Side-chain swaps in a minibinder for Vibrio DNA polymerase III subunit psi

The target is the psi subunit of DNA polymerase III from Vibrio.

Target sequence: MSFRQQDYLQEMGIQRWILHRPQLVHGVSSQTVDLEDSCQLLIVSPVLPEGKFATLFEKVLKSFSVAADESMYIHPENLHRLGKHALKWVWFAGCQPVEGIAPRQLVSPLLSLIEGNPLHRRELWRQICAYQESDV

Starting binder sequence: NMSPKERRREKRRLKELMRKVLTQIEEKFGNLRARKLRKIAEAFMEIFEVENLRELLGEMRDYLNQ

Computed backbone of the complex, before any changes:
């Protein structure tokens, strides 16, 4: 019996890789991907956060009390496969935003560009602080 | 033109000043907004560079004096 890569990655806590593989979309069923209720944030980006960019991503999530294991990655080309979820946040990093996925959204360049540019880091700060003000 | 060592020292100094100002903001306003601002600022102090920290410190001082 072949081991399903999707189930393996999820069991290992590497769920953020499942939706990064567009070639598997053509070779496997077109079924939707449901997110656990504990998943609070979906990052949508053409580039999977890795290394220091994953570290940057996790540091930003701390600003609104989201843990890394409460997040998931999806490539923009696969966003249409998103099924049931309880997302509080969606973050479009380096791609066009799509409305209606979560009550709060962040829009930024690629994480690699944020990491290297103070102006992009400052803009991200502004977006997050704006949601703090809307709670008043 | 700061050396890398001088940059690290200046970042540490600016973070210490930021925490003092954030404490003053919480003491003065004492509301949910002030507490959320502190949480966001603490996270971004680990992301920001010297230039960001200087700008943010100025803004926090302006907020304190409103």
């Amino acid at each position: 019996m072949s081991f399903r890569q999707q189930d393996y990655l999820q069991e290992m806590g590497i769920q953020r890789w499942i939706l990064h593989r567009p070639q598997l979309v053509h070779g496997v069923s077109s079924q939707t991907v449901d997110l656990e209720d504990s998943c609070q944030l979906l990052i949508v980006s053409p580039v999977l956060p890795e290394g220091k960019f994953a570290t940057l991503f996790e540091k930003v999530l701390k600003s609104f009390s989201v843990a890394a294991d409460e997040s998931m990655y999806i490539h923009p080309e696969n966003l249409h496969r998103l099924g049931k979820h309880a997302l509080k946040w969606v973050w479009f990093a380096g791609c066009q935003p799509v409305e209606g996925i979560a009550p709060r959204q962040l829009v930024s360049p690629l994480l690699s560009l944020i990491e290297g540019n103070p102006l992009h880091r400052r803009e991200l700060w502004r977006q997050i602080c704006a949601y703090q003000e809307s709670d008043v | 033109n700061m050396s890398p060592k001088e940059r690290r020292r200046e970042k540490r100094r600016l973070k210490e000043l930021m925490r003092k100002v954030l404490t003053q903001i919480e003491e003065k306003f004492g509301n949910l907004r002030a507490r959320k601002l502190r949480k966001i600022a603490e996270a971004f102090m680990e992301i920001f560079e010297v230039e960001n920290l200087r700008e943010l410190l100025g803004e926090m001082r302006d907020y304190l004096n409103q």

Every structure described here, and the effect of every swap, comes from computation and not from measurement.

1. F44M is predicted to bind far worse than the starting design, which remains the current lead. Phe44, on the binder's second helix, rests against the target's Ser63, Leu124, Trp125 and Ile128. With methionine there, the binder cannot be placed reliably on the target. Methionine is also hydrophobic, but it is slim and flexible, so this largely nonpolar patch probably needs the broad, rigid surface of a ring.

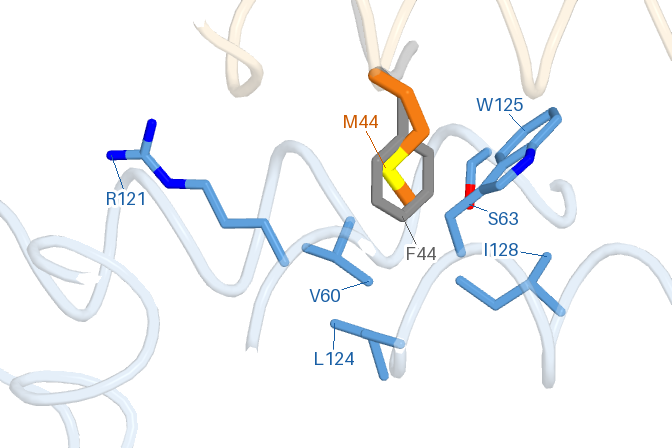
F44M is shown with the old side chain in gray, the new one in orange and the target's residues, including Ser63, Leu124, Trp125 and Ile128, in blue. In every panel, a dashed line is a polar contact in that particular model; the description keeps to bonds found in a majority of the models.

2. With I40S, predicted binding is much weaker. The binder's Ile40 lies one helical turn from Phe44 and nestles among the target's Ser63, Trp125, Ile128, Cys129 and Gln132. The serine variant has no dependable bound arrangement. A small polar side chain would presumably leave much of this space empty and place a hydroxyl group against nonpolar atoms.

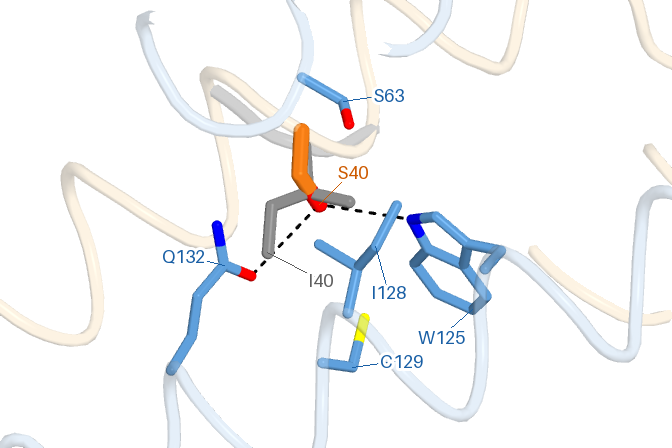
I40S is shown among the target's Ser63, Trp125, Ile128, Cys129 and Gln132.

3. A43H and E46W together make the modelled interface deteriorate sharply. On the current lead's second helix, Ala43 sits against the target's Lys62 and Ser63, while Glu46 only grazes the target's Lys59. The variant's position on the target is uncertain. Both swaps introduce rings and may crowd the interface, and one also removes a negative charge near a lysine, but their effects cannot be separated.

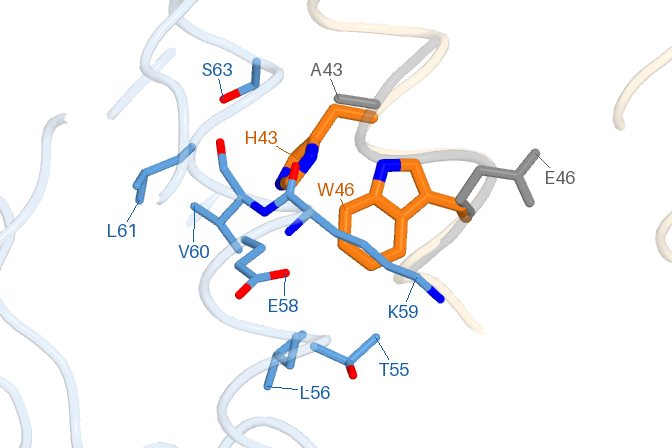
A43H and E46W are shown with the variant laid onto the earlier design's pose, near target residues including Leu56, Lys59 and Ser63.

4. M60W underperforms the current lead in silico. Met60, on the binder's third helix, makes only glancing contact with the target's Trp125. The new tryptophan lies more fully against that residue, but elsewhere the salt bridge between the binder's Arg33 and the target's Glu133 disappears. The large ring may shift how the binder sits, so that closer contact in one place costs an interaction in another.

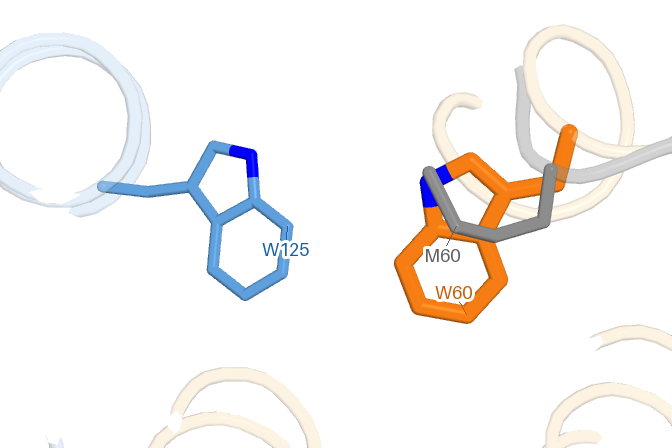
M60W is shown beside the target's Trp125.

5. The pair A41L and F48I is predicted to bind much worse. The binder's Ala41, on the second helix, touches the target's Trp125, and its Phe48, in the following loop, leans on the target's Arg121 and Trp125. No trustworthy complex emerges for the variant. Leucine may be too large for alanine's place, or isoleucine may be a poor substitute for the aromatic ring; this variant cannot distinguish the two.

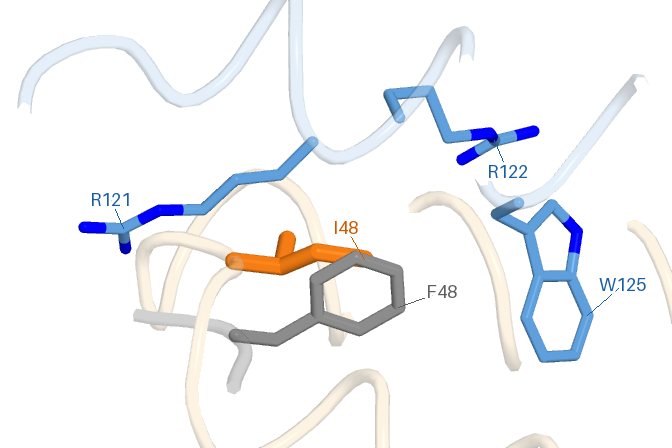
F48I is shown with the variant laid onto the earlier design's pose, beside the target's Arg121, Arg122 and Trp125.

6. F44N greatly weakens predicted binding. The binder gives up the ring that meets the target's Leu124, Trp125 and Ile128, and no longer has a well-defined placement. Asparagine's short, polar amide is a poor chemical match for these neighbours. Since nonpolar methionine also fares badly, size and shape appear to matter here along with hydrophobicity.

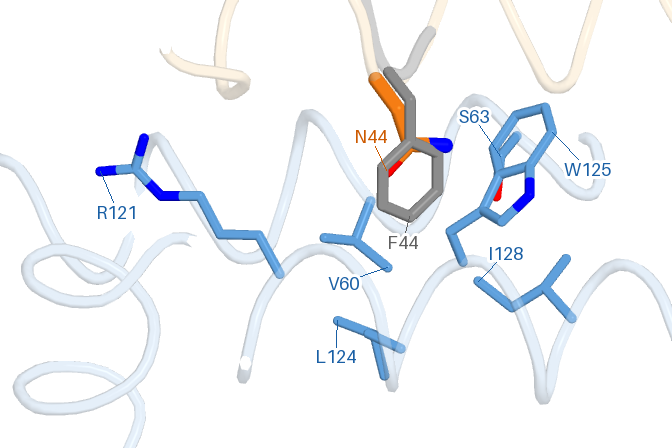
F44N is shown with the variant laid onto the earlier design's pose, near target residues including Ser63, Leu124, Trp125 and Ile128.

7. Combining A43Q with M60I gives a variant that underperforms badly in silico. The swaps replace the binder's methyl group beside the target's Lys62 and Ser63 and its light contact with the target's Trp125. The resulting complex is too uncertain for new contacts to be read. Both variants that enlarge the binder's Ala43 do poorly, which suggests limited room there, although each carries a second swap that could be responsible.

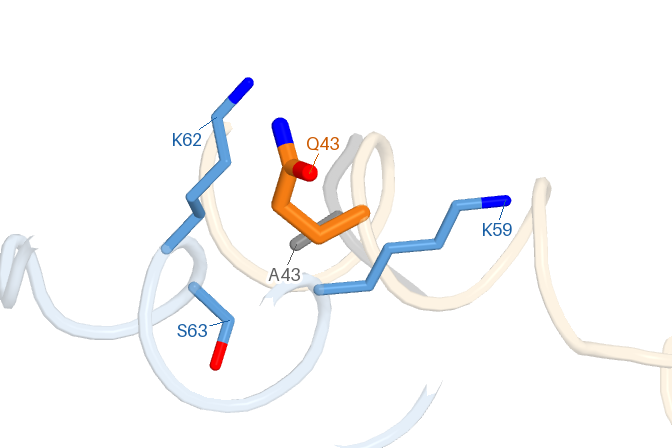
A43Q is shown next to the target's Lys59, Lys62 and Ser63.

8. After R33E, the modelled interface deteriorates severely. Arg33, near the start of the binder's second helix, lies against the target's Gln132 and Glu133 and forms a salt bridge with the latter. Glutamate merely brushes those two residues and the target's Val136. Reversing the charge probably turns attraction into repulsion at this acidic target loop.

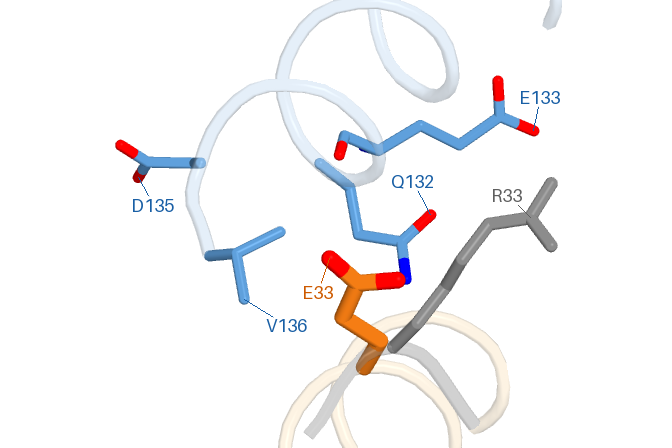
R33E is shown with the target's Gln132, Glu133, Asp135 and Val136.

9. A41M is predicted to bind far worse. The binder's Ala41 holds just a methyl group against the target's Trp125, and with methionine no convincing bound position is found. This single swap shows that position 41 is sensitive in its own right. The likely reason, consistent with the variant containing A41L, is that a longer side chain keeps the helix from approaching the tryptophan closely.

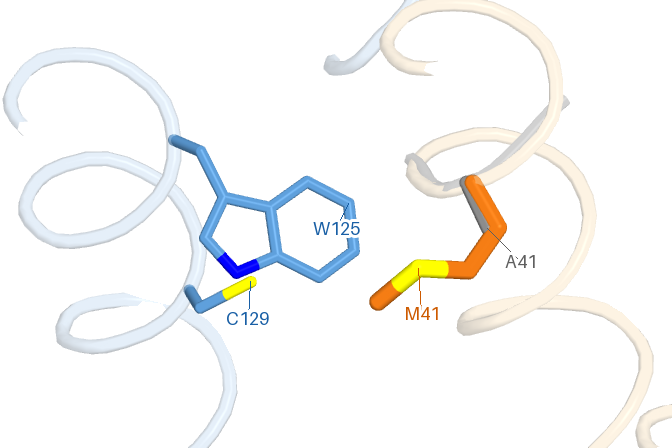
A41M is shown with the variant laid onto the earlier design's pose, beside the target's Trp125 and Cys129.

10. With K39Q, predicted binding is stronger, and this variant becomes the current lead. Lys39, on the binder's second helix, forms a hydrogen bond to the target's Ser65. Glutamine keeps that link, settles against the target's Ser63 and bonds to its backbone, although the binder's Arg33 loses its close packing with the target's Glu133. An amide can both donate and accept hydrogen bonds, which may suit this polar edge better than lysine's charged tip.

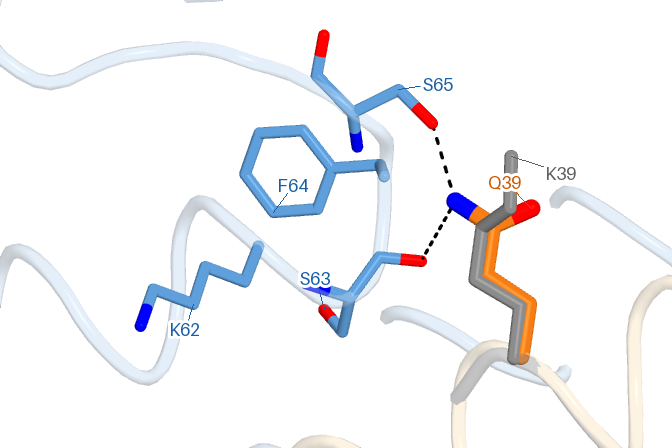
K39Q is shown alongside the target's Lys62, Ser63, Phe64 and Ser65.

11. K36Q together with N52D outperforms the current lead in silico, and both swaps are carried forward with K39Q. On the binder's second helix, Gln36 retains lysine's contact with the target's Gln132 and adds a hydrogen bond to it. On the third helix, Asp52 stays against the target's Pro118 but trades asparagine's hydrogen bond to that residue's backbone for salt bridges with the target's Arg121 and Arg122. Elsewhere, binder Arg33 regains its packing with target Glu133, while the backbone of binder Ile47 loses a hydrogen bond to target Arg121. A carboxylate beside two arginines is a plausible gain, as is the added amide bond, but neither swap can be credited alone.

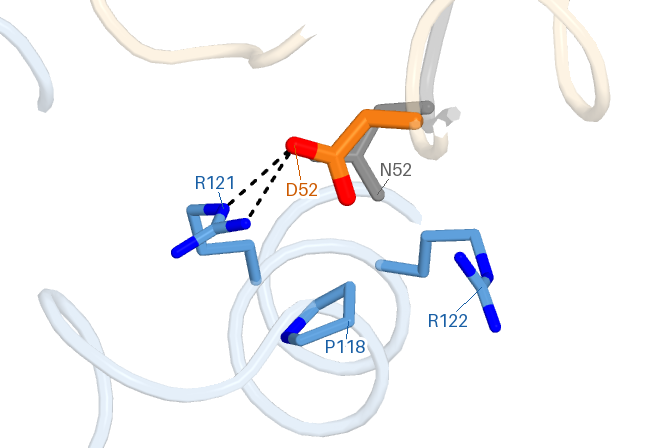
N52D is shown with the target's Pro118, Arg121 and Arg122.

12. I47F makes predicted binding much weaker. In the current lead, Ile47 sits at the end of the second helix against the target's Leu56, Lys59 and Val60. Phenylalanine keeps the two hydrophobic partners but exchanges Lys59 for the target's Arg121. Along the same helix, the binder's Gln39 and Ala43 lose their packing with the target's Ser63 and Lys62, respectively, and the backbone of binder Glu46 loses a hydrogen bond to target Lys59. The larger ring seems to wedge this stretch away from the target.

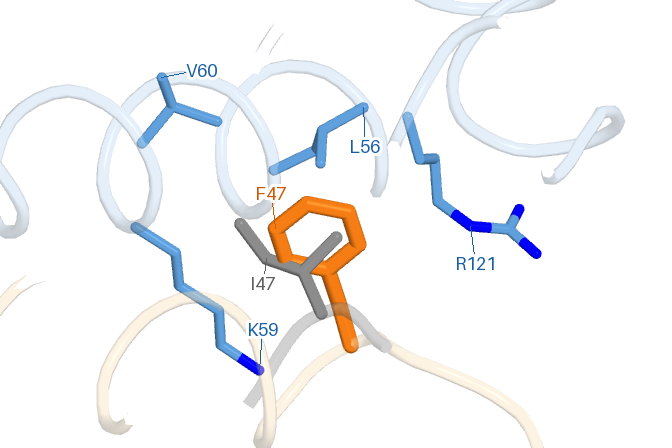
I47F is shown among the target's Leu56, Lys59, Val60 and Arg121.

13. The I40V variant is predicted to bind worse than the current lead. Valine touches the same target residues as isoleucine, namely Ser63, Trp125, Ile128, Cys129 and Gln132, so the contacts alone do not explain the result. Being one carbon smaller, it may fill the space less snugly.

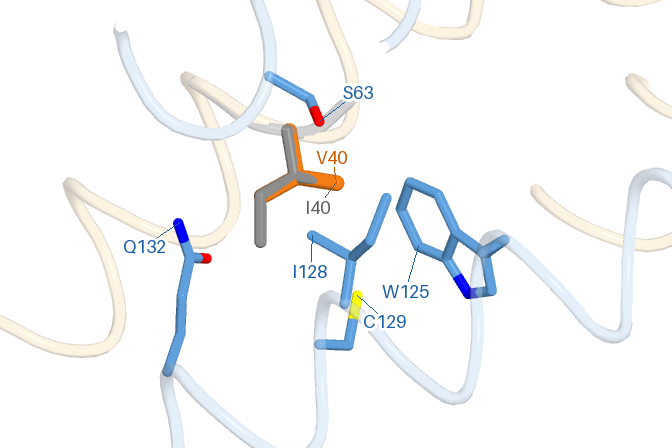
I40V is shown with the target's Ser63, Trp125, Ile128, Cys129 and Gln132.

14. With I40M, the modelled interface deteriorates. Methionine reaches all of isoleucine's partners, but the binder's Leu37 no longer rests on the target's Trp125, nor its Gln39 on the target's Ser63. The longer, unbranched chain may disturb the fit of its neighbours. Taken with serine and valine, this suggests that binder position 40 needs nonpolar bulk and prefers isoleucine's particular shape.

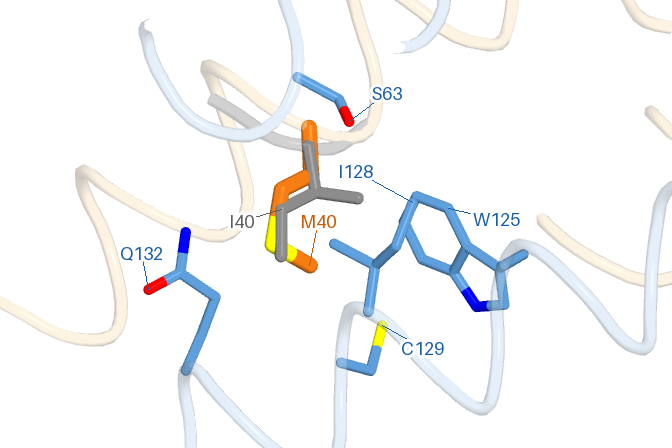
I40M is shown surrounded by the target's Ser63, Trp125, Ile128, Cys129 and Gln132.

15. L56V is predicted to bind better and joins the three swaps already in the current lead. At this position on the binder's third helix, both leucine and valine contact the target's Trp125. The differences arise elsewhere: the binder's loop residue Asn31 now meets the target's Asp135 and forms a hydrogen bond with it, and binder Leu32 replaces Arg33 in packing against target Glu133. The smaller side chain may let the binder settle a little differently, though the local contacts do not show how.

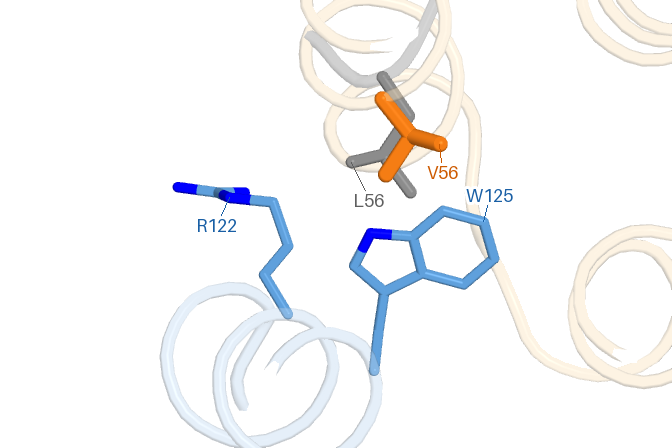
L56V is shown near the target's Arg122 and Trp125.

16. E16R leaves predicted binding essentially unchanged, and the swap is not kept. Position 16 is on the binder's first helix, where neither glutamate nor arginine makes a persistent contact with the target. In contrast to R33E, this charge reversal probably matters little because it lies away from the interface.

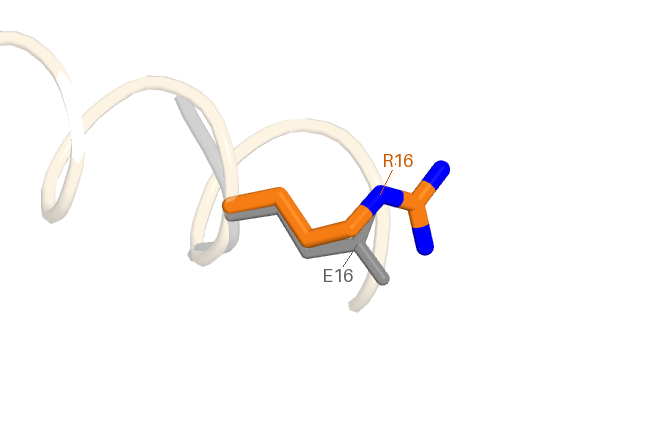
E16R is shown with no target residue close enough to be drawn.

17. F44A underperforms the current lead in silico by a wide margin. Alanine removes the binder's ring from the patch formed by the target's Ser63, Leu124, Trp125 and Ile128, and the binder's placement becomes unreliable. As with methionine and asparagine, the missing aromatic bulk is the likely cause, and the swaps gained in the meantime do not compensate for it.

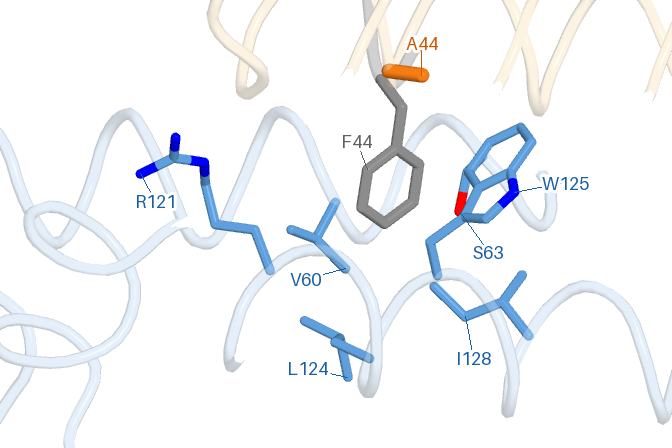
F44A is shown among target residues including Ser63, Leu124, Trp125 and Ile128.

The best design overall is variant 15, which carries K36Q, K39Q, N52D and L56V. It is predicted to bind far better than the starting design, and its interface is modelled with confidence.

Final binder sequence: NMSPKERRREKRRLKELMRKVLTQIEEKFGNLRARQLRQIAEAFMEIFEVEDLREVLGEMRDYLNQ

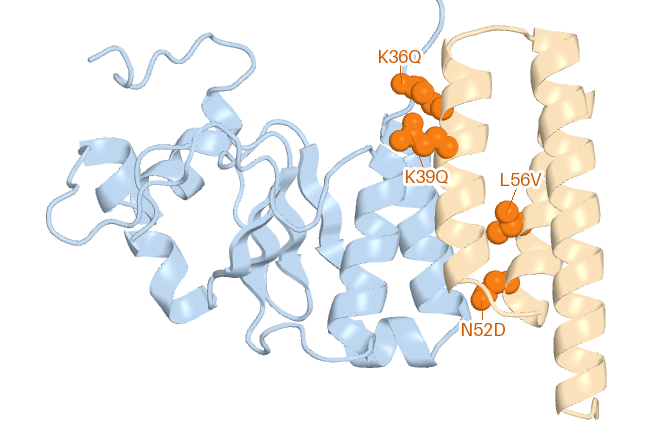
The whole final complex is shown with the target in pale blue, the binder in pale orange and the side chains that differ from the start as orange spheres.

Against this target, the predictions favor a closely fitted hydrophobic core around the target's Trp125 and the helix bearing its Ser63. The binder's second helix carries most of that core, with an aromatic ring at position 44, isoleucine at 40 and 47, and a small alanine at 41. Ala43 and Phe48 of the binder also look worth keeping, though the evidence for them comes only from paired swaps. On the binder's third helix, the compact valine is preferred to leucine at 56.

Around the core, the predictions favor polar side chains matched to their neighbours. Binder Gln39 offers hydrogen bonds near the target's Ser63 and Ser65. Binder Gln36 and Asp52, supported as a pair, face the target's Gln132 loop and its Arg121 and Arg122, respectively. At binder position 33, arginine suits the acidic target loop far better than glutamate. The changes to avoid in the binder, as computed, are removing the ring at 44, shrinking or reshaping Ile40, adding bulk at 41, 47 or 60, and placing a negative charge at 33.